Scientist: The target is a response regulator transcription factor from Alphaproteobacteria, possibly just one domain: MPALDAIAALFGLTAAERRVAGHVAAGLTRKEIAAAGGVSDGTVKSQLATIFDKTGTGDQRELELLMRELSPPLRSS

The starting nanobody, numbered sequentially, is: EVQLVESGGGLVQPGGSLRLSCAASGYTSSIIVMGWYRQAPGKGREFVAAISDDGVTIYADSVKGRFTISRDNSKNTVYLQMNSLRAEDTAVYYCAAYARRSSPRRYWGQGTQVTVSS

Structure prediction before any mutation:
């Protein structure tokens, strides 16, 4: 959503990489991401490796945590 | 390996301003994003602001419009201009750097105390 676009711009993600990162933040597996994008598992693996390099993360769980950390939480008030 | 050194913290009255600095040294070519987090007593660490090497910024909603992050790439230094400070801004402010192809992949400074006291 709006935070995803800002986070993607922050780390220099392409539109395709932004979509993959958004799916990671939503908790999708690599196979589910491949299915959603209509691409091979190998393509998603390559996209994730590039995203990890660009975001300074080491794996998909670390990326998910980063995405949630940078998204503004809903606060009561 | 990257080292981060914060400075500029202190005691300020509500409505006042402070400017934090964070200088990065070491293998700084691996740094892709720099930013600030804060931790108030008894609370978890909270994201404040971040800036990319090409100047894209994001801010937590709680500081938007009051804080401005900036970066001097020639000095590998990030700044946080904090205006209209409130008591709830009282915290230890930590500089963070996100590094590509590094271990660890995220670096932290030692923190600088900001106290807003009425």
């Amino acid at each position: 959503m709006p935070a995803l676009d800002a986070i993607a711009a922050l780390f220099g993600l392409t539109a395709a990489e932004r979509r993959v990162a958004g799916h990671v933040a939503a908790g999708l597996t690599r196979k589910e991401i491949a299915a959603a994008g209509g691409v091979s598992d190998g393509t998603v693996k390559s996209q994730l490796a590039t995203i990890f390099d660009k975001t300074g993360t080491g794996d998909q769980r670390e990326l998910e945590l980063l995405m949630r950390e940078l998204s503004p939480p809903l606060r009561s008030s | 390996e990257v080292q981060l050194v914060e400075s500029g913290g202190g005691l300020v009255q509500p409505g006042g301003s402070l400017r934090l600095s964070c200088a990065a040294s070491g293998y700084t070519s691996s740094i892709i994003v720099m930013g600030w987090y804060r931790q108030a007593p008894g609370k978890g660490r909270e994201f404040v602001a971040a800036i990319s090497d090409d100047g894209v910024t994001i801010y937590a909603d709680s500081v938007k419009g009051r804080f401005t992050i900036s970066r001097d790439n020639s000095k590998n230094t990030v700044y946080l201009q904090m205006n209209s400070l409130r008591a709830e801004d009282t915290a230890v402010y930590y500089c963070a750097a996100y590094a590509r192809r590094s271990s660890p992949r995220r670096y932290w400074g030692q923190g600088t105390q900001v106290t807003v006291s009425s």

Colleague: The structures and outcomes we discuss are computed predictions, unverified by measurement.

Scientist: What do the binder mutations Val33Ile and Ala99Ser do to affinity?

Colleague: They lower predicted affinity. Val33 in CDR1 rests against target Leu10 and Phe11, while Ala99 in CDR3 grazes target Gly56. The candidate has no reliable pose, so crowding by the larger isoleucine is only a guess.

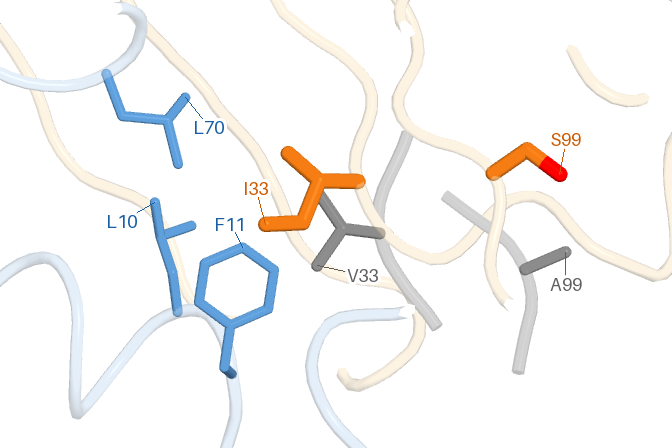
Val33Ile and Ala99Ser, with old side chains gray, new ones orange, and target Leu10, Phe11 and Leu70 blue. The close-ups each come from a single predicted structure, whose polar contacts are dashed; a bond that most other predictions lack is treated as absent in the text.

Scientist: In what direction, if any, would Ile58Leu move binding?

Colleague: Upward, by prediction, making this the running best. In CDR2, isoleucine touches target Ala6, Leu10 and Leu70, whereas leucine keeps only Leu10. Binder Arg105 also loses target Thr57, so the contacts don't explain the gain.

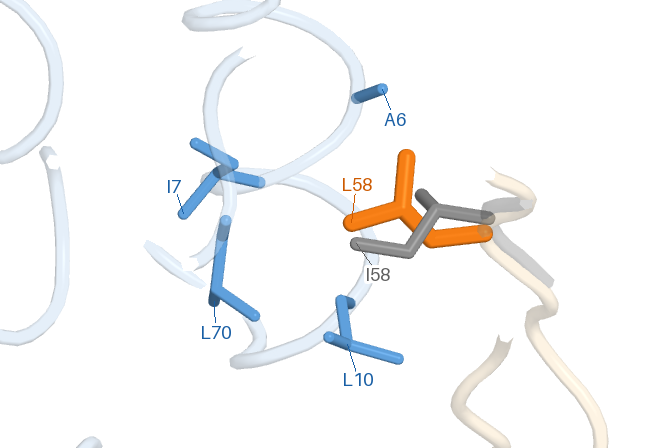
Ile58Leu with target Ala6, Ile7, Leu10 and Leu70.

Scientist: Predict the consequence of Leu58Ala and Pro104His for target engagement.

Colleague: Probably weaker engagement. Alanine still reaches target Leu10 but offers less hydrophobic surface, and histidine gives up proline's CDR3 packing against target Thr57 and Gly58. Either could be responsible.

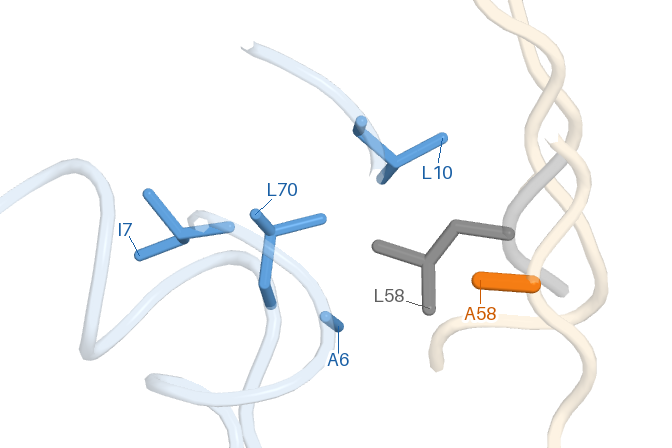
Leu58Ala with target Ala6, Ile7, Leu10 and Leu70.

Scientist: Is the candidate with Asp54Gly and Ala99Val worth pursuing?

Colleague: Not for binding, which is predicted to stay about level. Binder position 54 has no stable contact either way, and 99 still only brushes target Gly56. Binder Arg105 gains packing against target Gly56 and Thr57 and a salt bridge to Glu62, without evident benefit. Neither mutation is kept.

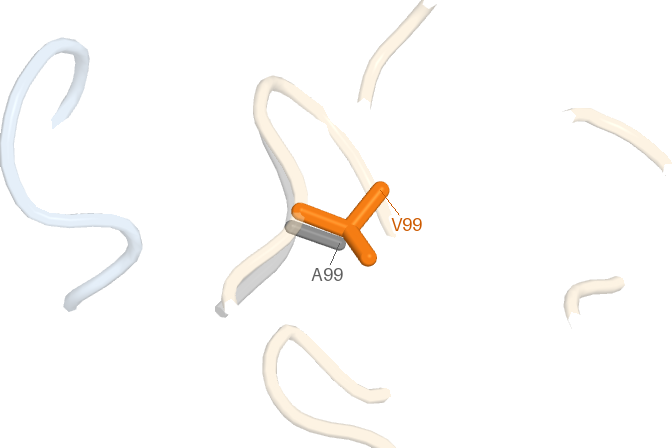
Ala99Val, with no target residue near enough to draw.

Scientist: Do Val56Tyr and Leu58Trp damage binding?

Colleague: They don't; modelled binding is roughly stable. Tyrosine adds target Ala6 to valine's Ala9 and Leu10 contacts. Tryptophan trades target Leu10 for Pro2, Ala6 and Leu70, hydrogen-bonding to Leu70's backbone, while binder Ile32 loses target Thr55. Aromatics apparently fit here without helping, and the running best stands.

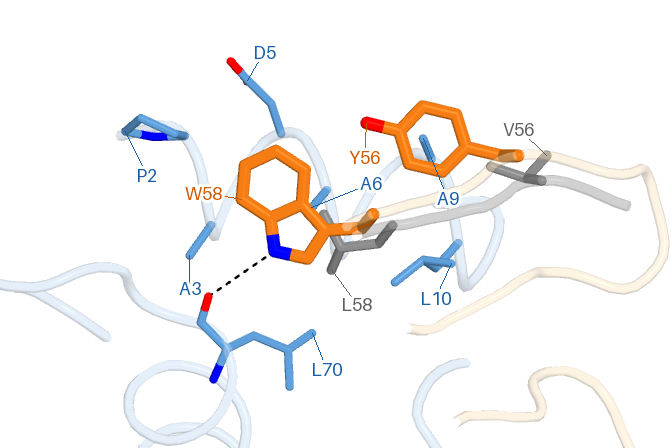
Val56Tyr and Leu58Trp with target Pro2, Ala6, Ala9, Leu10 and Leu70.

Scientist: What do Ile51Leu, Arg100Ala, Pro104Leu and Arg105Asn do to affinity?

Colleague: They lower predicted affinity sharply, leaving no dependable pose. In the running best, Arg100 lies against target Asp53, and Pro104 against target Thr57 and Gly58. Binder Ile51 and Arg105 make only glancing contact, so the other two are likelier suspects.

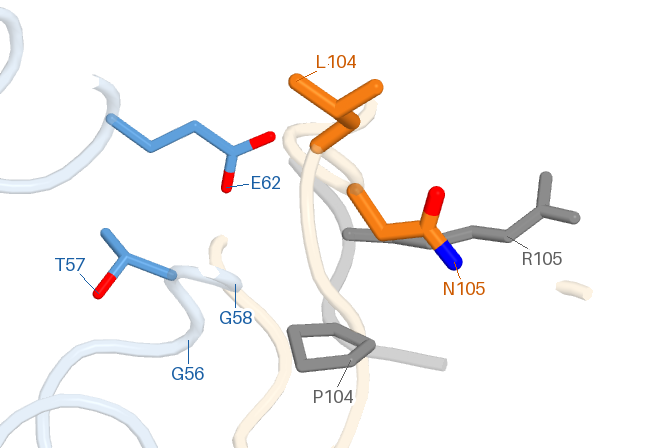
Pro104Leu and Arg105Asn, overlaid on the earlier pose, with target Gly56, Thr57, Gly58 and Glu62.

Scientist: Which way, if any, would Asp53Thr, Val56Ala, Tyr98Phe and Pro104Gly move binding?

Colleague: Far upward in the predictions, and all four enter the running best. Binder position 53 stays without a stable contact, Ala56 keeps target Ala9 but drops Leu10, and Phe98 retains target Phe11 and Leu66. Gly104 exchanges proline's packing for a backbone hydrogen bond to the backbone of target Gly56, which binder Ser102 now bonds to as well. Glycine's flexibility may let CDR3 settle there, though this candidate can't apportion credit.

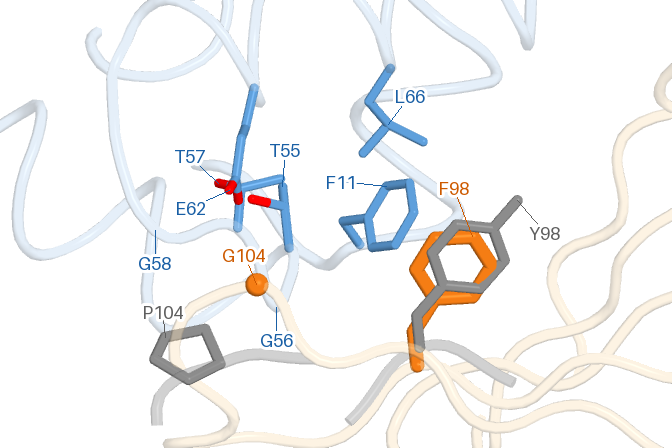
Tyr98Phe and Pro104Gly with target Phe11, Gly56, Thr57, Gly58 and Leu66.

Scientist: Predict how Ala50Lys and Ser102Thr affect engagement.

Colleague: Expect far weaker engagement, with no trustworthy pose. Ala50 sits against target Leu10, an unpromising neighbour for a long, charged lysine. Threonine's extra methyl might also disturb Ser102's hydrogen bond to target Gly56.

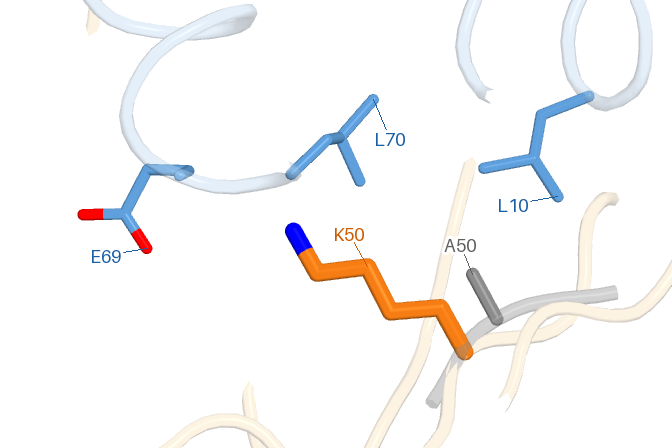
Ala50Lys with target Leu10, Glu69 and Leu70.

Scientist: Is Ser52Val with Ala56Asn worth pursuing?

Colleague: No, it is predicted to bind far worse. In CDR2, Ser52 meets target Leu10 and Ala56 meets target Ala9. The candidate can't be placed reliably. Since tyrosine is tolerated at 56 in an earlier candidate, valine's branching or asparagine's polarity seems likelier trouble than size at 56.

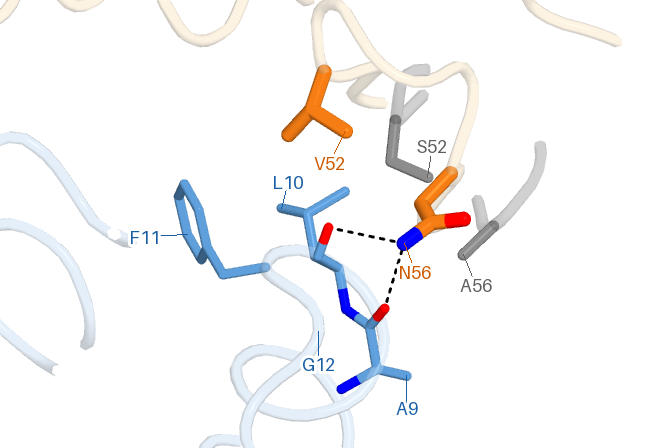
Ser52Val and Ala56Asn with target Ala9, Leu10, Phe11 and Gly12.

Scientist: Assess whether Ile32Ser and Ser103Gly damage binding.

Colleague: They don't; predicted binding improves, giving a new running best. Ser32 surrenders isoleucine's packing against target Phe11, Lys54 and Thr55, merely skimming Lys54, and position 103 still makes only light contacts. However, binder Arg101 gains packing and a backbone-to-backbone hydrogen bond with target Asp53. A more flexible CDR3 may seat better, but neither mutation is tested alone.

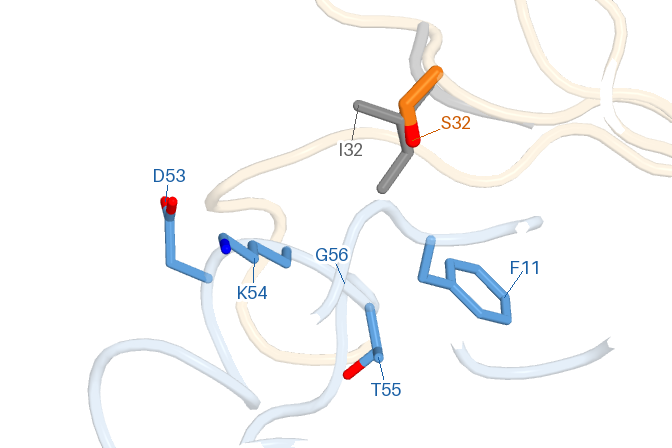
Ile32Ser with target Phe11, Asp53, Lys54 and Thr55.

Scientist: What do Val33Gln, Ala56Trp, Phe98Arg and Arg105Ser do to affinity?

Colleague: They greatly lower computed affinity. Binder positions 33, 56 and 98 keep their packing partners, and Arg98 even bonds to target Thr55's backbone. But polar glutamine and charged arginine now lie against hydrophobic target Phe11, probably at a cost in shed water. Binder Arg101 and Ser102 also lose their hydrogen bonds to the target backbone.

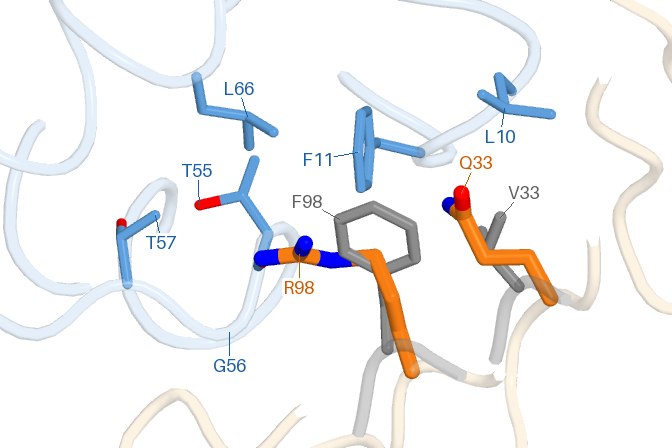
Val33Gln and Phe98Arg with target Leu10, Phe11, Thr55 and Leu66.

Scientist: In what direction, if any, would Leu58Glu move binding?

Colleague: Steeply downward, as modelled. Leu58 by now touches target Leu10 and Leu70; glutamate instead meets Ala6 and Leu10, nonpolar residues that likely leave its charge unsatisfied. Binder Ala56 also loses target Ala9, and Arg101 its backbone bond to target Asp53.

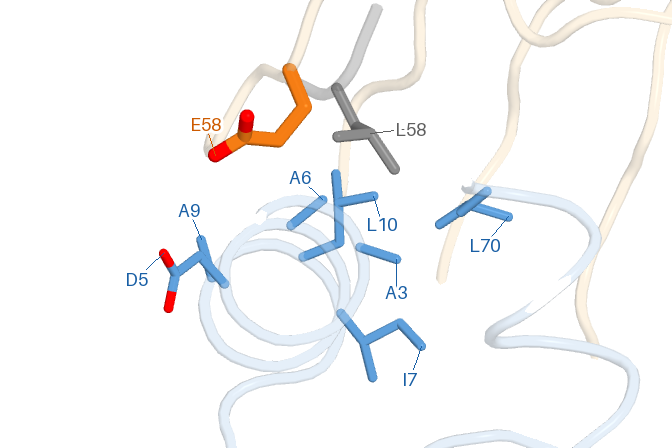
Leu58Glu with target Ala6, Ala9, Leu10 and Leu70.

Scientist: Predict the consequence of Leu58Ala, Phe98Tyr, Ala99Lys and Arg106Gln.

Colleague: Much weaker engagement is expected, and no credible pose emerges. Glutamine cannot reproduce Arg106's salt bridge with target Glu69, alanine shrinks a hydrophobic contact, tyrosine adds a hydroxyl near target Phe11, and lysine adds bulk near target Gly56. Any could contribute.

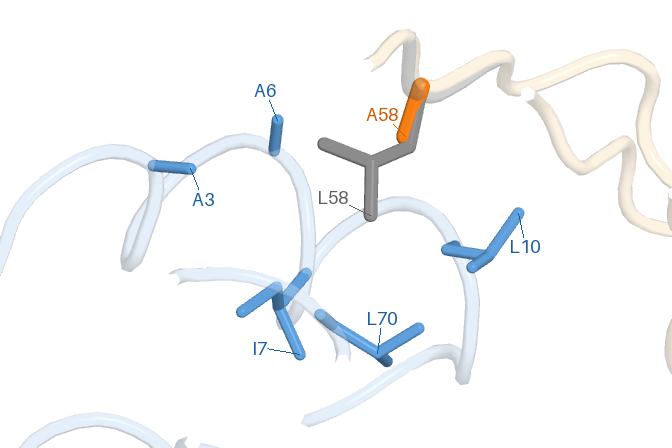
Leu58Ala, overlaid on the earlier pose, with target Ala6, Leu10 and Leu70.

Scientist: Is the candidate with Val33Glu, Leu58Ala, Ser102Asn and Gly104Leu worth pursuing?

Colleague: No, predicted binding is far worse, and its placement is uncertain. Binder positions 33 and 58 lose hydrophobic bulk beside target Leu10, while both residues hydrogen-bonding to target Gly56 are replaced. Both patches plausibly suffer.

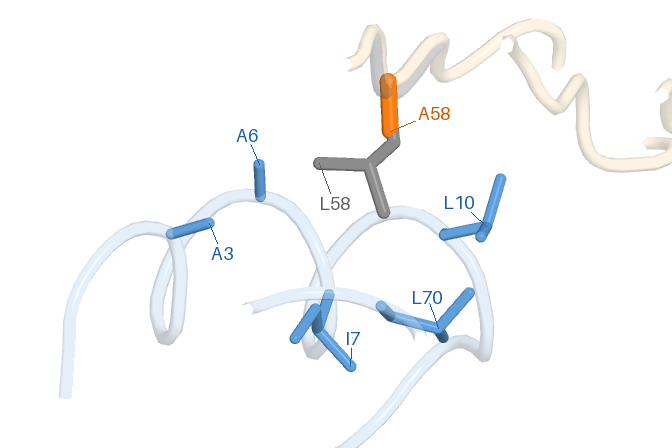
Leu58Ala, superimposed on the earlier pose, with target Ala3, Ala6, Ile7, Leu10 and Leu70.

Scientist: Assess whether Thr57Ile and Arg106Lys damage binding.

Colleague: They do; modelled binding suffers. Binder position 57 loses only a faint touch on target Ala6. Lysine stays positive yet misses arginine's salt bridge to target Glu69, perhaps through shorter reach. CDR3 also loses Arg101's salt bridge to target Asp53 and its hydrogen bonds to target Gly56.

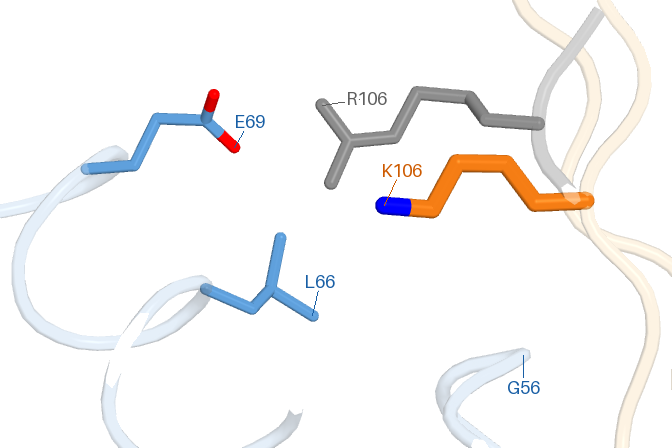
Arg106Lys with target Gly56, Leu66 and Glu69.

Scientist: What does Phe98Tyr alone do to affinity?

Colleague: It lowers predicted affinity. Both rings nestle against target Phe11 and Leu66, so the added hydroxyl presumably suits this nonpolar spot poorly. That suggests Tyr98Phe contributes to the earlier gain.

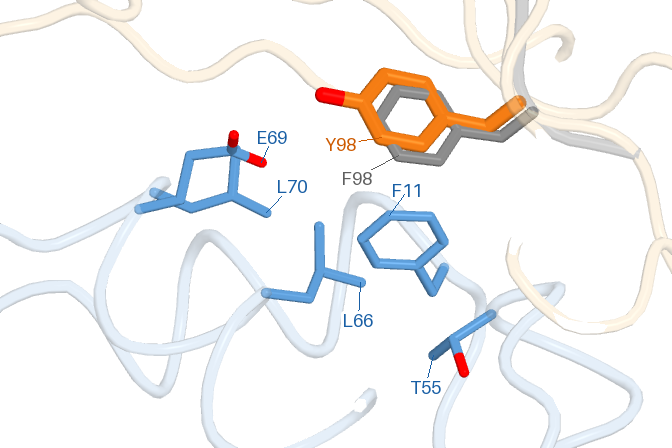
Phe98Tyr with target Phe11, Thr55, Leu66, Glu69 and Leu70.

Scientist: Which way, if any, would Ala50Met and Arg101Trp move binding?

Colleague: Far downward, by prediction. Tryptophan still leans on target Asp53 but lacks arginine's salt bridge and backbone bond, and binder Ser102 loses its bond to target Gly56. Methionine keeps alanine's contact with target Leu10, though its bulk may also matter.

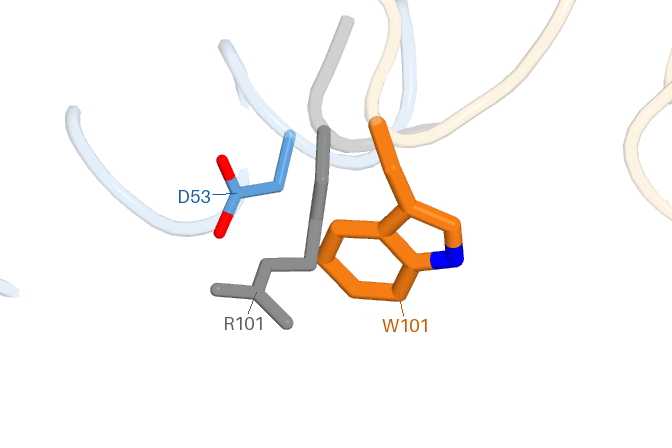
Arg101Trp with target Asp53.

Scientist: Which design is best overall?

Colleague: The one carrying Ile32Ser, Asp53Thr, Val56Ala, Ile58Leu, Tyr98Phe, Ser103Gly and Pro104Gly. It is predicted to bind far better than the start, with a confidently modelled interface: EVQLVESGGGLVQPGGSLRLSCAASGYTSSISVMGWYRQAPGKGREFVAAISTDGATLYADSVKGRFTISRDNSKNTVYLQMNSLRAEDTAVYYCAAFARRSGGRRYWGQGTQVTVSS

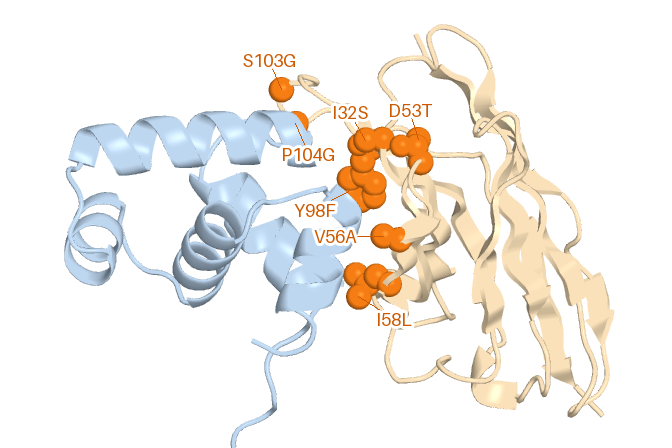
The final complex, with the target pale blue, the binder pale orange, and side chains differing from the start as orange spheres.

Scientist: So what does this target want from a binder?

Colleague: The predictions favor nonpolar cover for target Leu10, Phe11, Leu66 and Leu70, supplied by binder Val33, Phe47, Leu58 and Phe98, with small Ala50, Ser52 and Ala56 alongside. They favor arginines at binder 100 and 101 for target Asp53, and binder Arg106 with hydrogen-bonding Tyr37 for target Glu69. Binder Ser102 followed by two glycines appears to suit the backbone of target Gly56.

They disfavor charge on the hydrophobic patch, most clearly glutamate at binder 58, and a hydroxyl on the ring at 98. Enlarging Ala50 or replacing those arginines, even with lysine at 106, also looks risky, though that evidence comes from combined mutations. Extra contacts alone do not ensure better predicted binding.